# Shaping a minibinder for a GmrSD domain protein

The target is a GmrSD restriction endonuclease domain-containing protein from Lactobacillaceae, possibly just one domain of it.

Target sequence: MDIEHIMPQSGINRENIIKDAGLSGKEEFYKYREKLGNKIPLESEINRGIGDAWFRTKKENSITSHHGYRESKYQIASSLVNYPKDTWAKEDIDMATEKAAERIIKFIFE

Starting binder, 66 residues: SIIPEPGGFGIIQGGDKKFAKKQKKLMKKSGISKKELADIVFKDLLDKKIITPDEYKFLKKMVKKQ

In silico complex, binder last:
């Protein structure tokens, strides 16, 4: 199992990633990349195949290996296939962070 | 053969609710309180860099409201 960053961390495409995610710059990019809502469990083989691909590519199919979130055994990853947006932006990361925190609290106290 | 890791990121975020409940039940049999379980989970997530220090603080605040 690897930790997959949904908003990718590619240095070469970083400025385009910042723009697409609605982030203000490099500092906010690194902050949001590391947020809980940008991280999901993923099989190491799938993670290697998708690399730093865009969210749309990762949820539909891998460019290089025909693997993506659809084939993950982790439901949080495979459910992203049905996410109603093709972008994974600041607001998506913030909402997913809150939902993940709620799931952690529910696991402990319920 | 499978020993669940403390914190259980793959369990909690993986979406297998039956397996998650089974693992939580086993951890509770060890006699730890819910607040002790929270400390174990949050520390493991922080040590593995799954949560940030700000998220760690936020989760600790949520526990205080429980």
């Amino acid at each position: 199992m690897d930790i997959e960053h949904i908003m990718p961390q590619s240095g070469i495409n970083r400025e385009n990633i910042i723009k697409d995610a609605g982030l203000s710059g490099k500092e906010e990019f690194y902050k949001y990349r590391e947020k809980l809502g940008n991280k999901i469990p993923l099989e190491s083989e799938i993670n290697r195949g998708i690399g730093d691909a865009w969210f749309r590519t990762k949820k539909e199919n891998s460019i290089t290996s025909h693997h993506g979130y659809r084939e993950s055994k982790y439901q949080i990853a495979s459910s992203l296939v049905n996410y109603p947006k093709d972008t994974w932006a600041k607001e998506d990361i913030d909402m997913a962070t809150e939902k993940a925190a709620e799931r952690i609290i529910k696991f402990i106290f319920e | 053969s499978i020993i669940p890791e403390p914190g259980g990121f793959g369990i909690i975020q993986g979406g297998d609710k039956k397996f998650a409940k089974k693992q939580k039940k086993l951890m509770k049999k060890s006699g730890i309180s819910k607040k002790e379980l929270a400390d174990i989970v949050f520390k493991d997530l922080l040590d593995k860099k799954i949560i940030t220090p700000d998220e760690y603080k936020f989760l600790k605040k949520m526990v205080k409201k429980q």

The site on the target includes a largely hydrophobic helix face from T97 to F109, a patch formed by I3 and residues from E34 to P41, and the region around Q75. All structures and binding changes here come from a computational model judging predicted interfaces, with nothing measured. Each design is compared with its parent, the best binder so far.

## The edges of the interface

Q: With the swaps G14A and E55M, would the binder hold the target more firmly?

A: No, it is predicted to hold about as firmly, so the parent stays. Binder G14 makes a backbone hydrogen bond with target Q75 that alanine loses. Binder E55 lies against target K35, L36 and T97 and bonds to the L36 backbone, whereas methionine rests on target A101. Neither hydrogen bond appears essential.

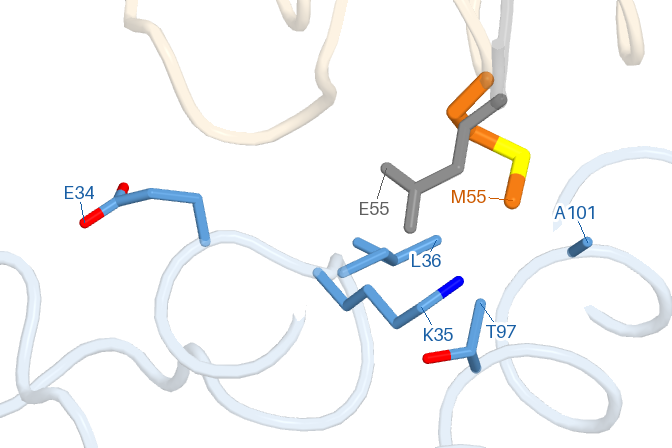
E55M, with the old side chain in gray, the new in orange, and target K35, L36, T97 and A101 in blue. Each close-up shows one of several predicted models, with close polar atoms joined by dashes; the text goes by what most predictions agree on, which may be fewer bonds.

Q: Is binding diminished in the design with D16S and L37E?

A: No, predicted binding is about level, and the parent is kept. Binder position 16, in a loop, has no lasting contact either way. Binder L37 only grazes target I108, while glutamate settles against it, presumably using the carbon stretch of its side chain.

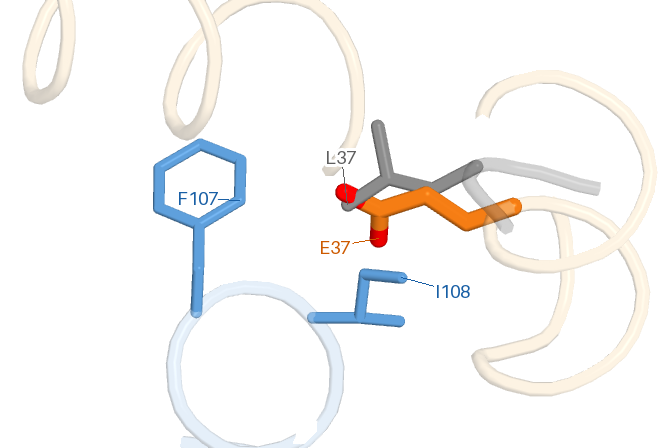
L37E beside target F107 and I108.

Q: What do K24V and E55D do to affinity?

A: Predicted affinity falls sharply, and both are discarded. Binder V24 still touches target F107 but cannot make lysine's hydrogen bonds to the backbone of target F107 and E110. The shorter D55 keeps target L36 but loses K35 and T97, and binder G14 lets go of target Q75. Either swap could be responsible.

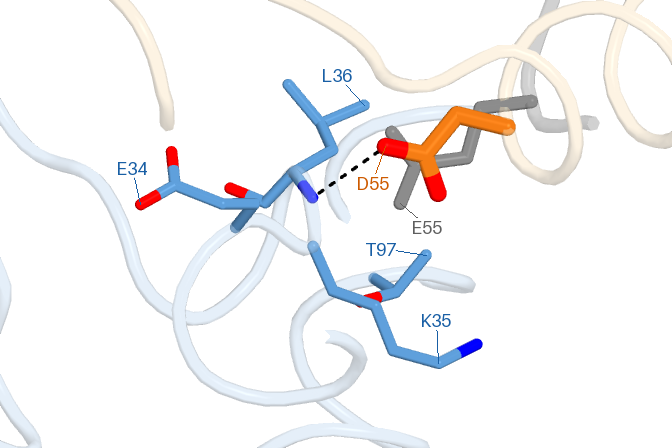
E55D with target E34, K35, L36 and T97.

## Along the target's last helix

Q: Should I prioritize G8I with Q23K when choosing binders to make?

A: Yes, predicted binding rises, and this design becomes the parent. Neither original residue has a steady contact. Now binder I8 and K23 both lean on target F107, and K23 hydrogen-bonds to the backbone of target F107 and I108 as binder K24 withdraws from F107. Lysine suits the exposed carbonyls at a helix's end, though the credit cannot be divided between the swaps.

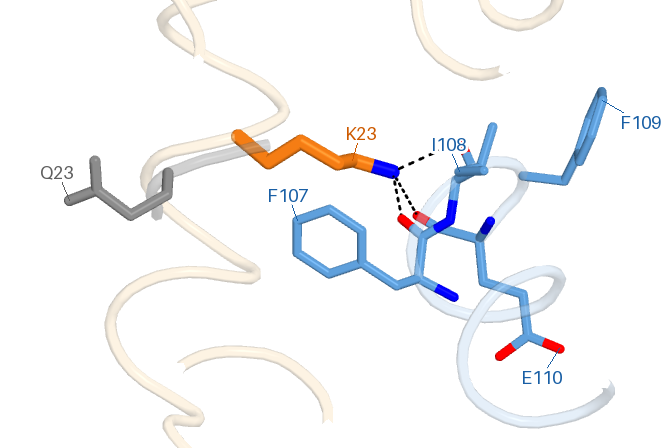
Q23K with target F107, I108, F109 and E110.

Q: Is the design with A38Y and L59N an improvement or a regression?

A: A large regression in predicted binding, so it is dropped. Binder Y38 keeps alanine's contact with target I108 and adds F109. Binder L59 nestles among target A101, I104 and I105, but asparagine merely brushes A101. A polar group on this greasy surface is a likely cost, and tyrosine's bulk may be another.

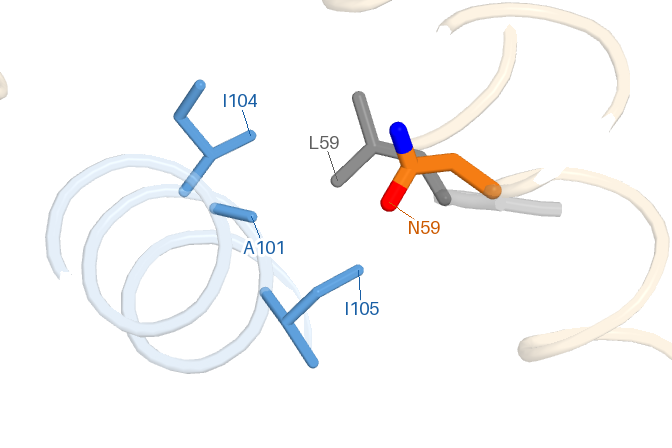
L59N facing target A101, I104 and I105.

## Around target Q75 and the strands

Q: Would G14A together with K34Q give a firmer hold?

A: No, the modelled hold is about the same, and the parent stands. Binder A14 again gives up the backbone bond to target Q75. Binder Q34 does what lysine does, touching target F109 and bonding to its backbone, so a positive charge seems unnecessary there.

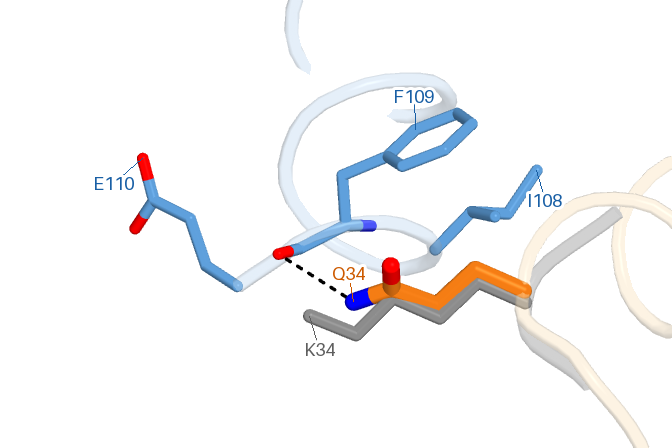
K34Q near target I108, F109 and E110.

Q: Is binding diminished by G14Y and E55K?

A: Yes, predicted binding is greatly diminished, and neither is kept. Binder Y14 trades glycine's backbone pairing with target Q75 for packing and a different hydrogen bond to that residue. Binder K55 loses all of glutamate's contacts, and binder F58 and L59 come off target A101. Repulsion from target K35 is plausible, although the tyrosine may also contribute.

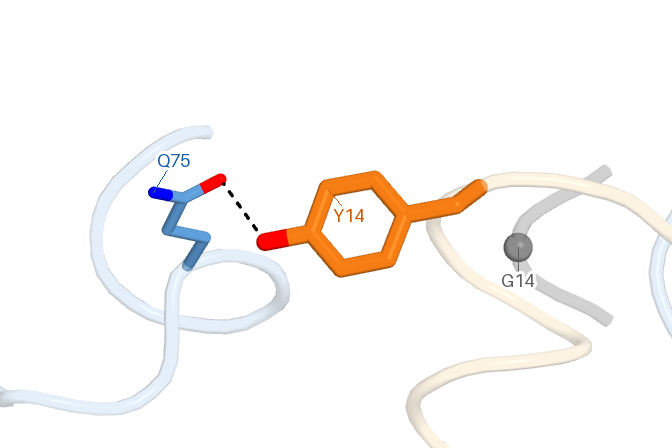
G14Y beside target Q75, with the old binder laid onto the new pose.

Q: How do F9I and L59Y affect affinity?

A: Computed affinity drops steeply, so the parent remains. Binder F9 spans target I3, L36, K39, I40 and P41; isoleucine retains only P41 and moves toward target M1 and Y74. Binder Y59 touches target L36 and A101 but loses leucine's hold on I104 and I105. Both hydrophobic patches are rearranged, which suggests that shape matters as well as greasiness.

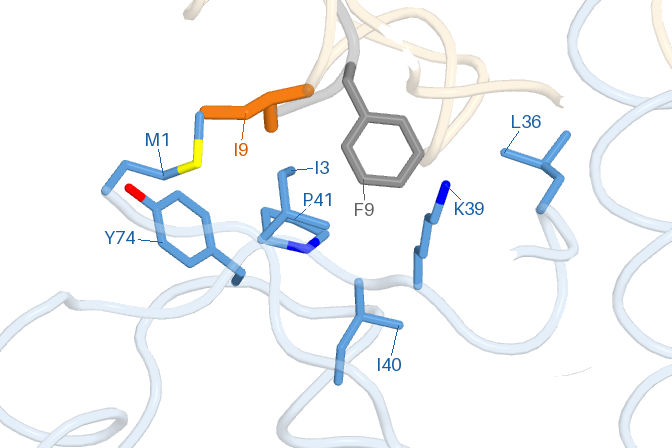
F9I among target M1, I3, L36, K39, I40, P41 and Y74.

## Target L36 and I108

Q: Do A38T and E55A deserve priority?

A: Not particularly: expected binding is unchanged, as is the parent. Binder T38 sits on target I108 just as alanine does. Binder A55 loses glutamate's contacts with target K35, L36 and T97. Since methionine is also tolerated here, those contacts look dispensable, and losing them is unlikely by itself to explain the aspartate and lysine designs.

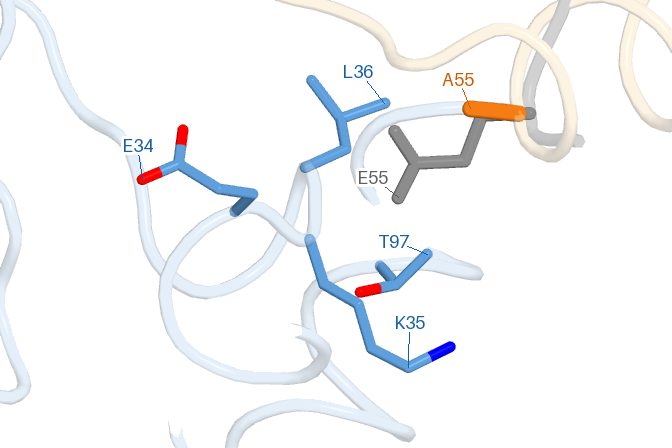
E55A with target E34, K35, L36 and T97.

Q: Is F42L with I51T a step forward or back?

A: Neither; it is predicted to be on par and is not carried forward. Binder F42 presses on target I104 and I108, which the smaller leucine only skims. Binder L45 now reaches I104, perhaps compensating. In the binder's loop, T51 preserves isoleucine's contact with target L36.

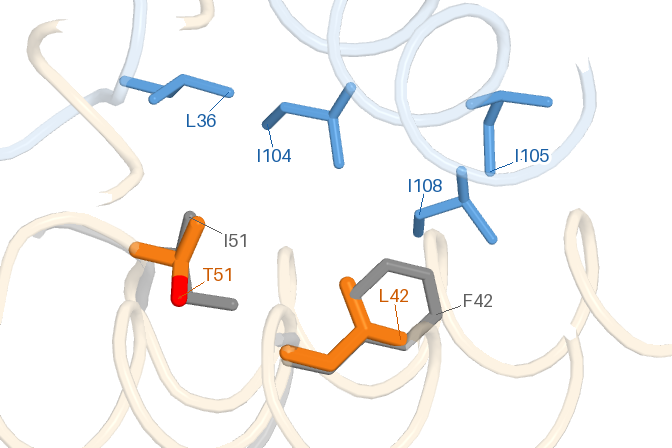
F42L and I51T with target L36, I104, I105 and I108.

Q: Would the binder grip more firmly with I8W and K34M?

A: No, less firmly by prediction, so both are set aside. Binder I8 rests on target F107, whereas the bulky tryptophan lies on target L36. Binder M34 still touches target F109 but has no side-chain donor to replace lysine's bond to its backbone. Either loss could matter.

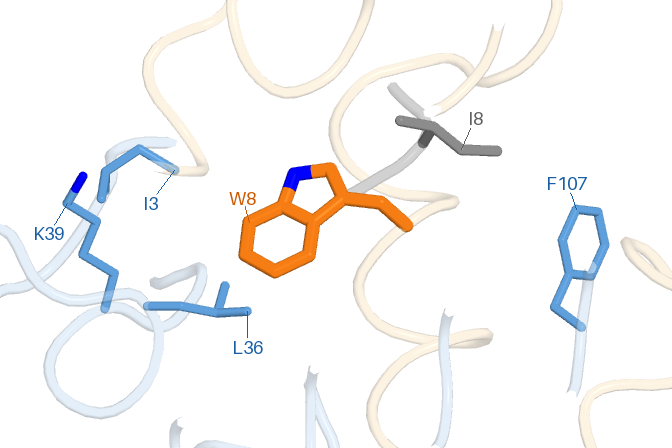
I8W with target I3, L36, K39 and F107.

## The helix face from target T97 to its end

Q: Do K24Y and F58W weaken binding?

A: Yes, modelled binding weakens, and the parent stays. Binder W58 extends phenylalanine's contact with target A101 to T97 and E98. Binder K24 hardly reaches target E110, while tyrosine lands on target F107, and binder K23 loses its bonds to the backbone of target F107 and I108. The new ring may displace a more useful neighbor.

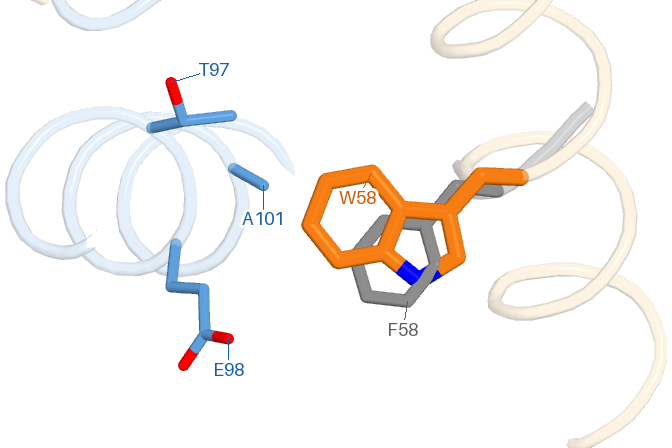
F58W against target T97, E98 and A101.

Q: What is the effect of F19Y and K23R on affinity?

A: None is discernible in the prediction, so neither is adopted. Binder Y19 reaches target F107, where phenylalanine has no steady contact. Binder R23 bonds to the backbone of target F107 and E110, in place of lysine's F107 and I108. Another long, positive donor seems able to do the same job.

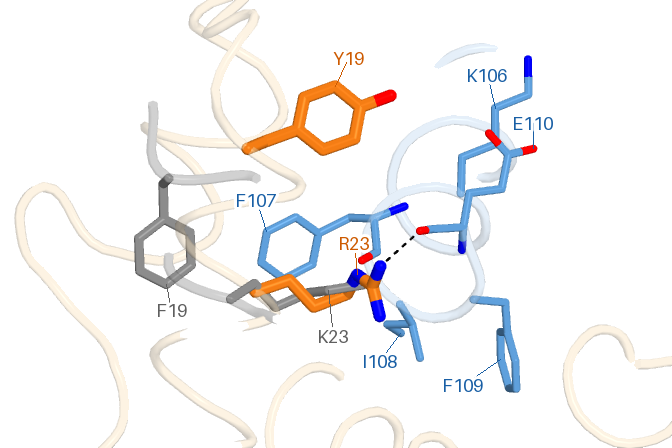
K23R and F19Y with target K106 through E110.

Q: Should K24A with L59I move up my list?

A: No, predicted binding falls, and the parent is retained. Binder A24 gives up only a faint touch on target E110. Binder I59 keeps target A101 and I105 but misses I104, while binder F58 and M62 lose A101. Isoleucine branches closer to the backbone than leucine and may seat this helix less well, though its effect is not isolated.

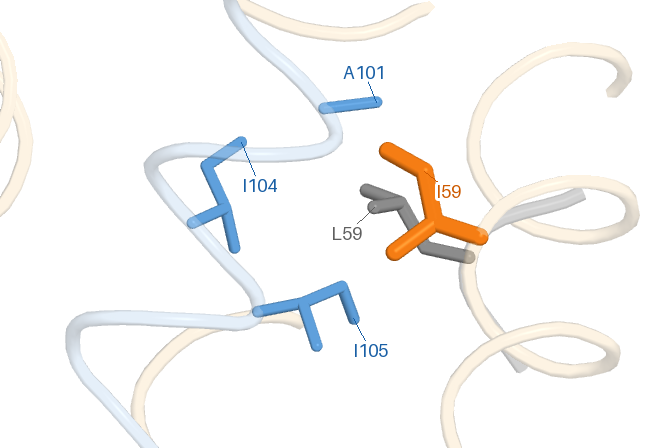
L59I with target A101, I104 and I105.

Q: Are I8P and F42W an improvement or a regression?

A: A predicted regression, so they are left behind. Binder P8 loses isoleucine's contact with target F107. Binder W42 adds target I105 to phenylalanine's I104 and I108. Proline may disturb the binder's first helix, or tryptophan may crowd the interface.

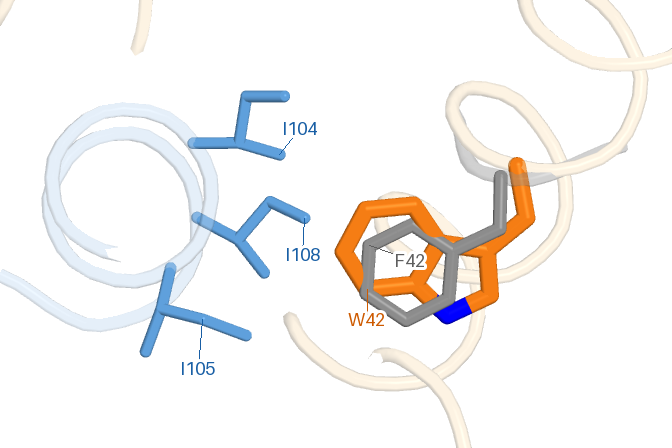
F42W with target I104, I105 and I108.

## Around target P41 and R103

Q: Would Q13E and F19A make the binder hold more firmly?

A: Yes, the predicted hold is firmer, and this becomes the parent. Binder E13 keeps glutamine's packing against target P41 and I76, turns its hydrogen bond with target R103 into a salt bridge, and adds a backbone bond with I76. Binder A19 gains a contact with target F107, while binder I8 loses its own. Charge pairing is an appealing explanation, but the smaller alanine may also allow a closer fit.

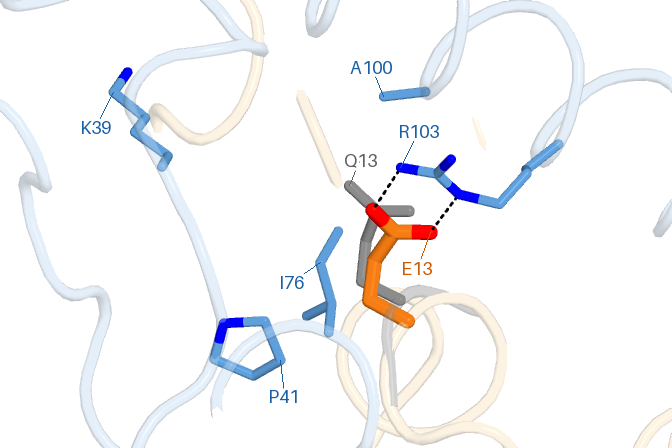
Q13E with target K39, P41, I76, A100 and R103.

Q: Is binding diminished with F9M and K23E?

A: Yes, greatly so in the prediction, and the parent stands. Binder M9 touches target M1 and P41, abandoning the ring's contacts with target I3, K39 and I40. Binder E23 loses all of lysine's contacts with target F107, I108 and E110. Glutamate cannot donate those hydrogen bonds and is probably repelled by the helix's negative end, though both swaps may hurt.

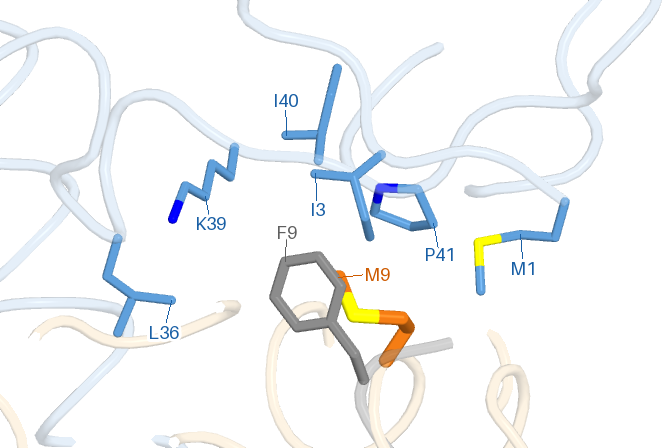
F9M among target M1, I3, K39, I40 and P41.

## The whole interface

The best design carries G8I, Q13E, F19A and Q23K. It is predicted to bind far better than the start, and its interface is modelled with confidence.

Final sequence: SIIPEPGIFGIIEGGDKKAAKKKKKLMKKSGISKKELADIVFKDLLDKKIITPDEYKFLKKMVKKQ

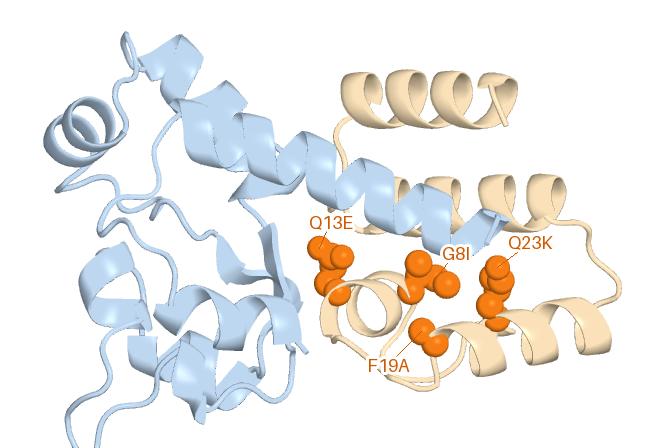
The final complex, with the target in pale blue, the binder in pale orange and side chains that differ from the start as orange spheres.

Because the swaps come in pairs, preferences at single positions are inferences. The predictions favor two well-fitted hydrophobic anchors: binder F9 on target I3, K39, I40 and P41, and binder L59 on target A101, I104 and I105. Around them, they favor an acid at binder position 13 facing target R103, lysine or arginine at 23 capping the target's last helix, and a hydrogen-bond donor at 34. Binder I8 and a small residue at 19 accompany the gains, while binder positions 16, 37 and 51 tolerate the swaps tried.

The predictions favor avoiding reshaped anchors, an acid at binder position 23, proline or tryptophan at 8, and aspartate or lysine at 55. Designs that replace binder K24, or add larger rings at binder positions 14, 38, 42 or 58, also fare worse, even where the new side chain touches more of the target.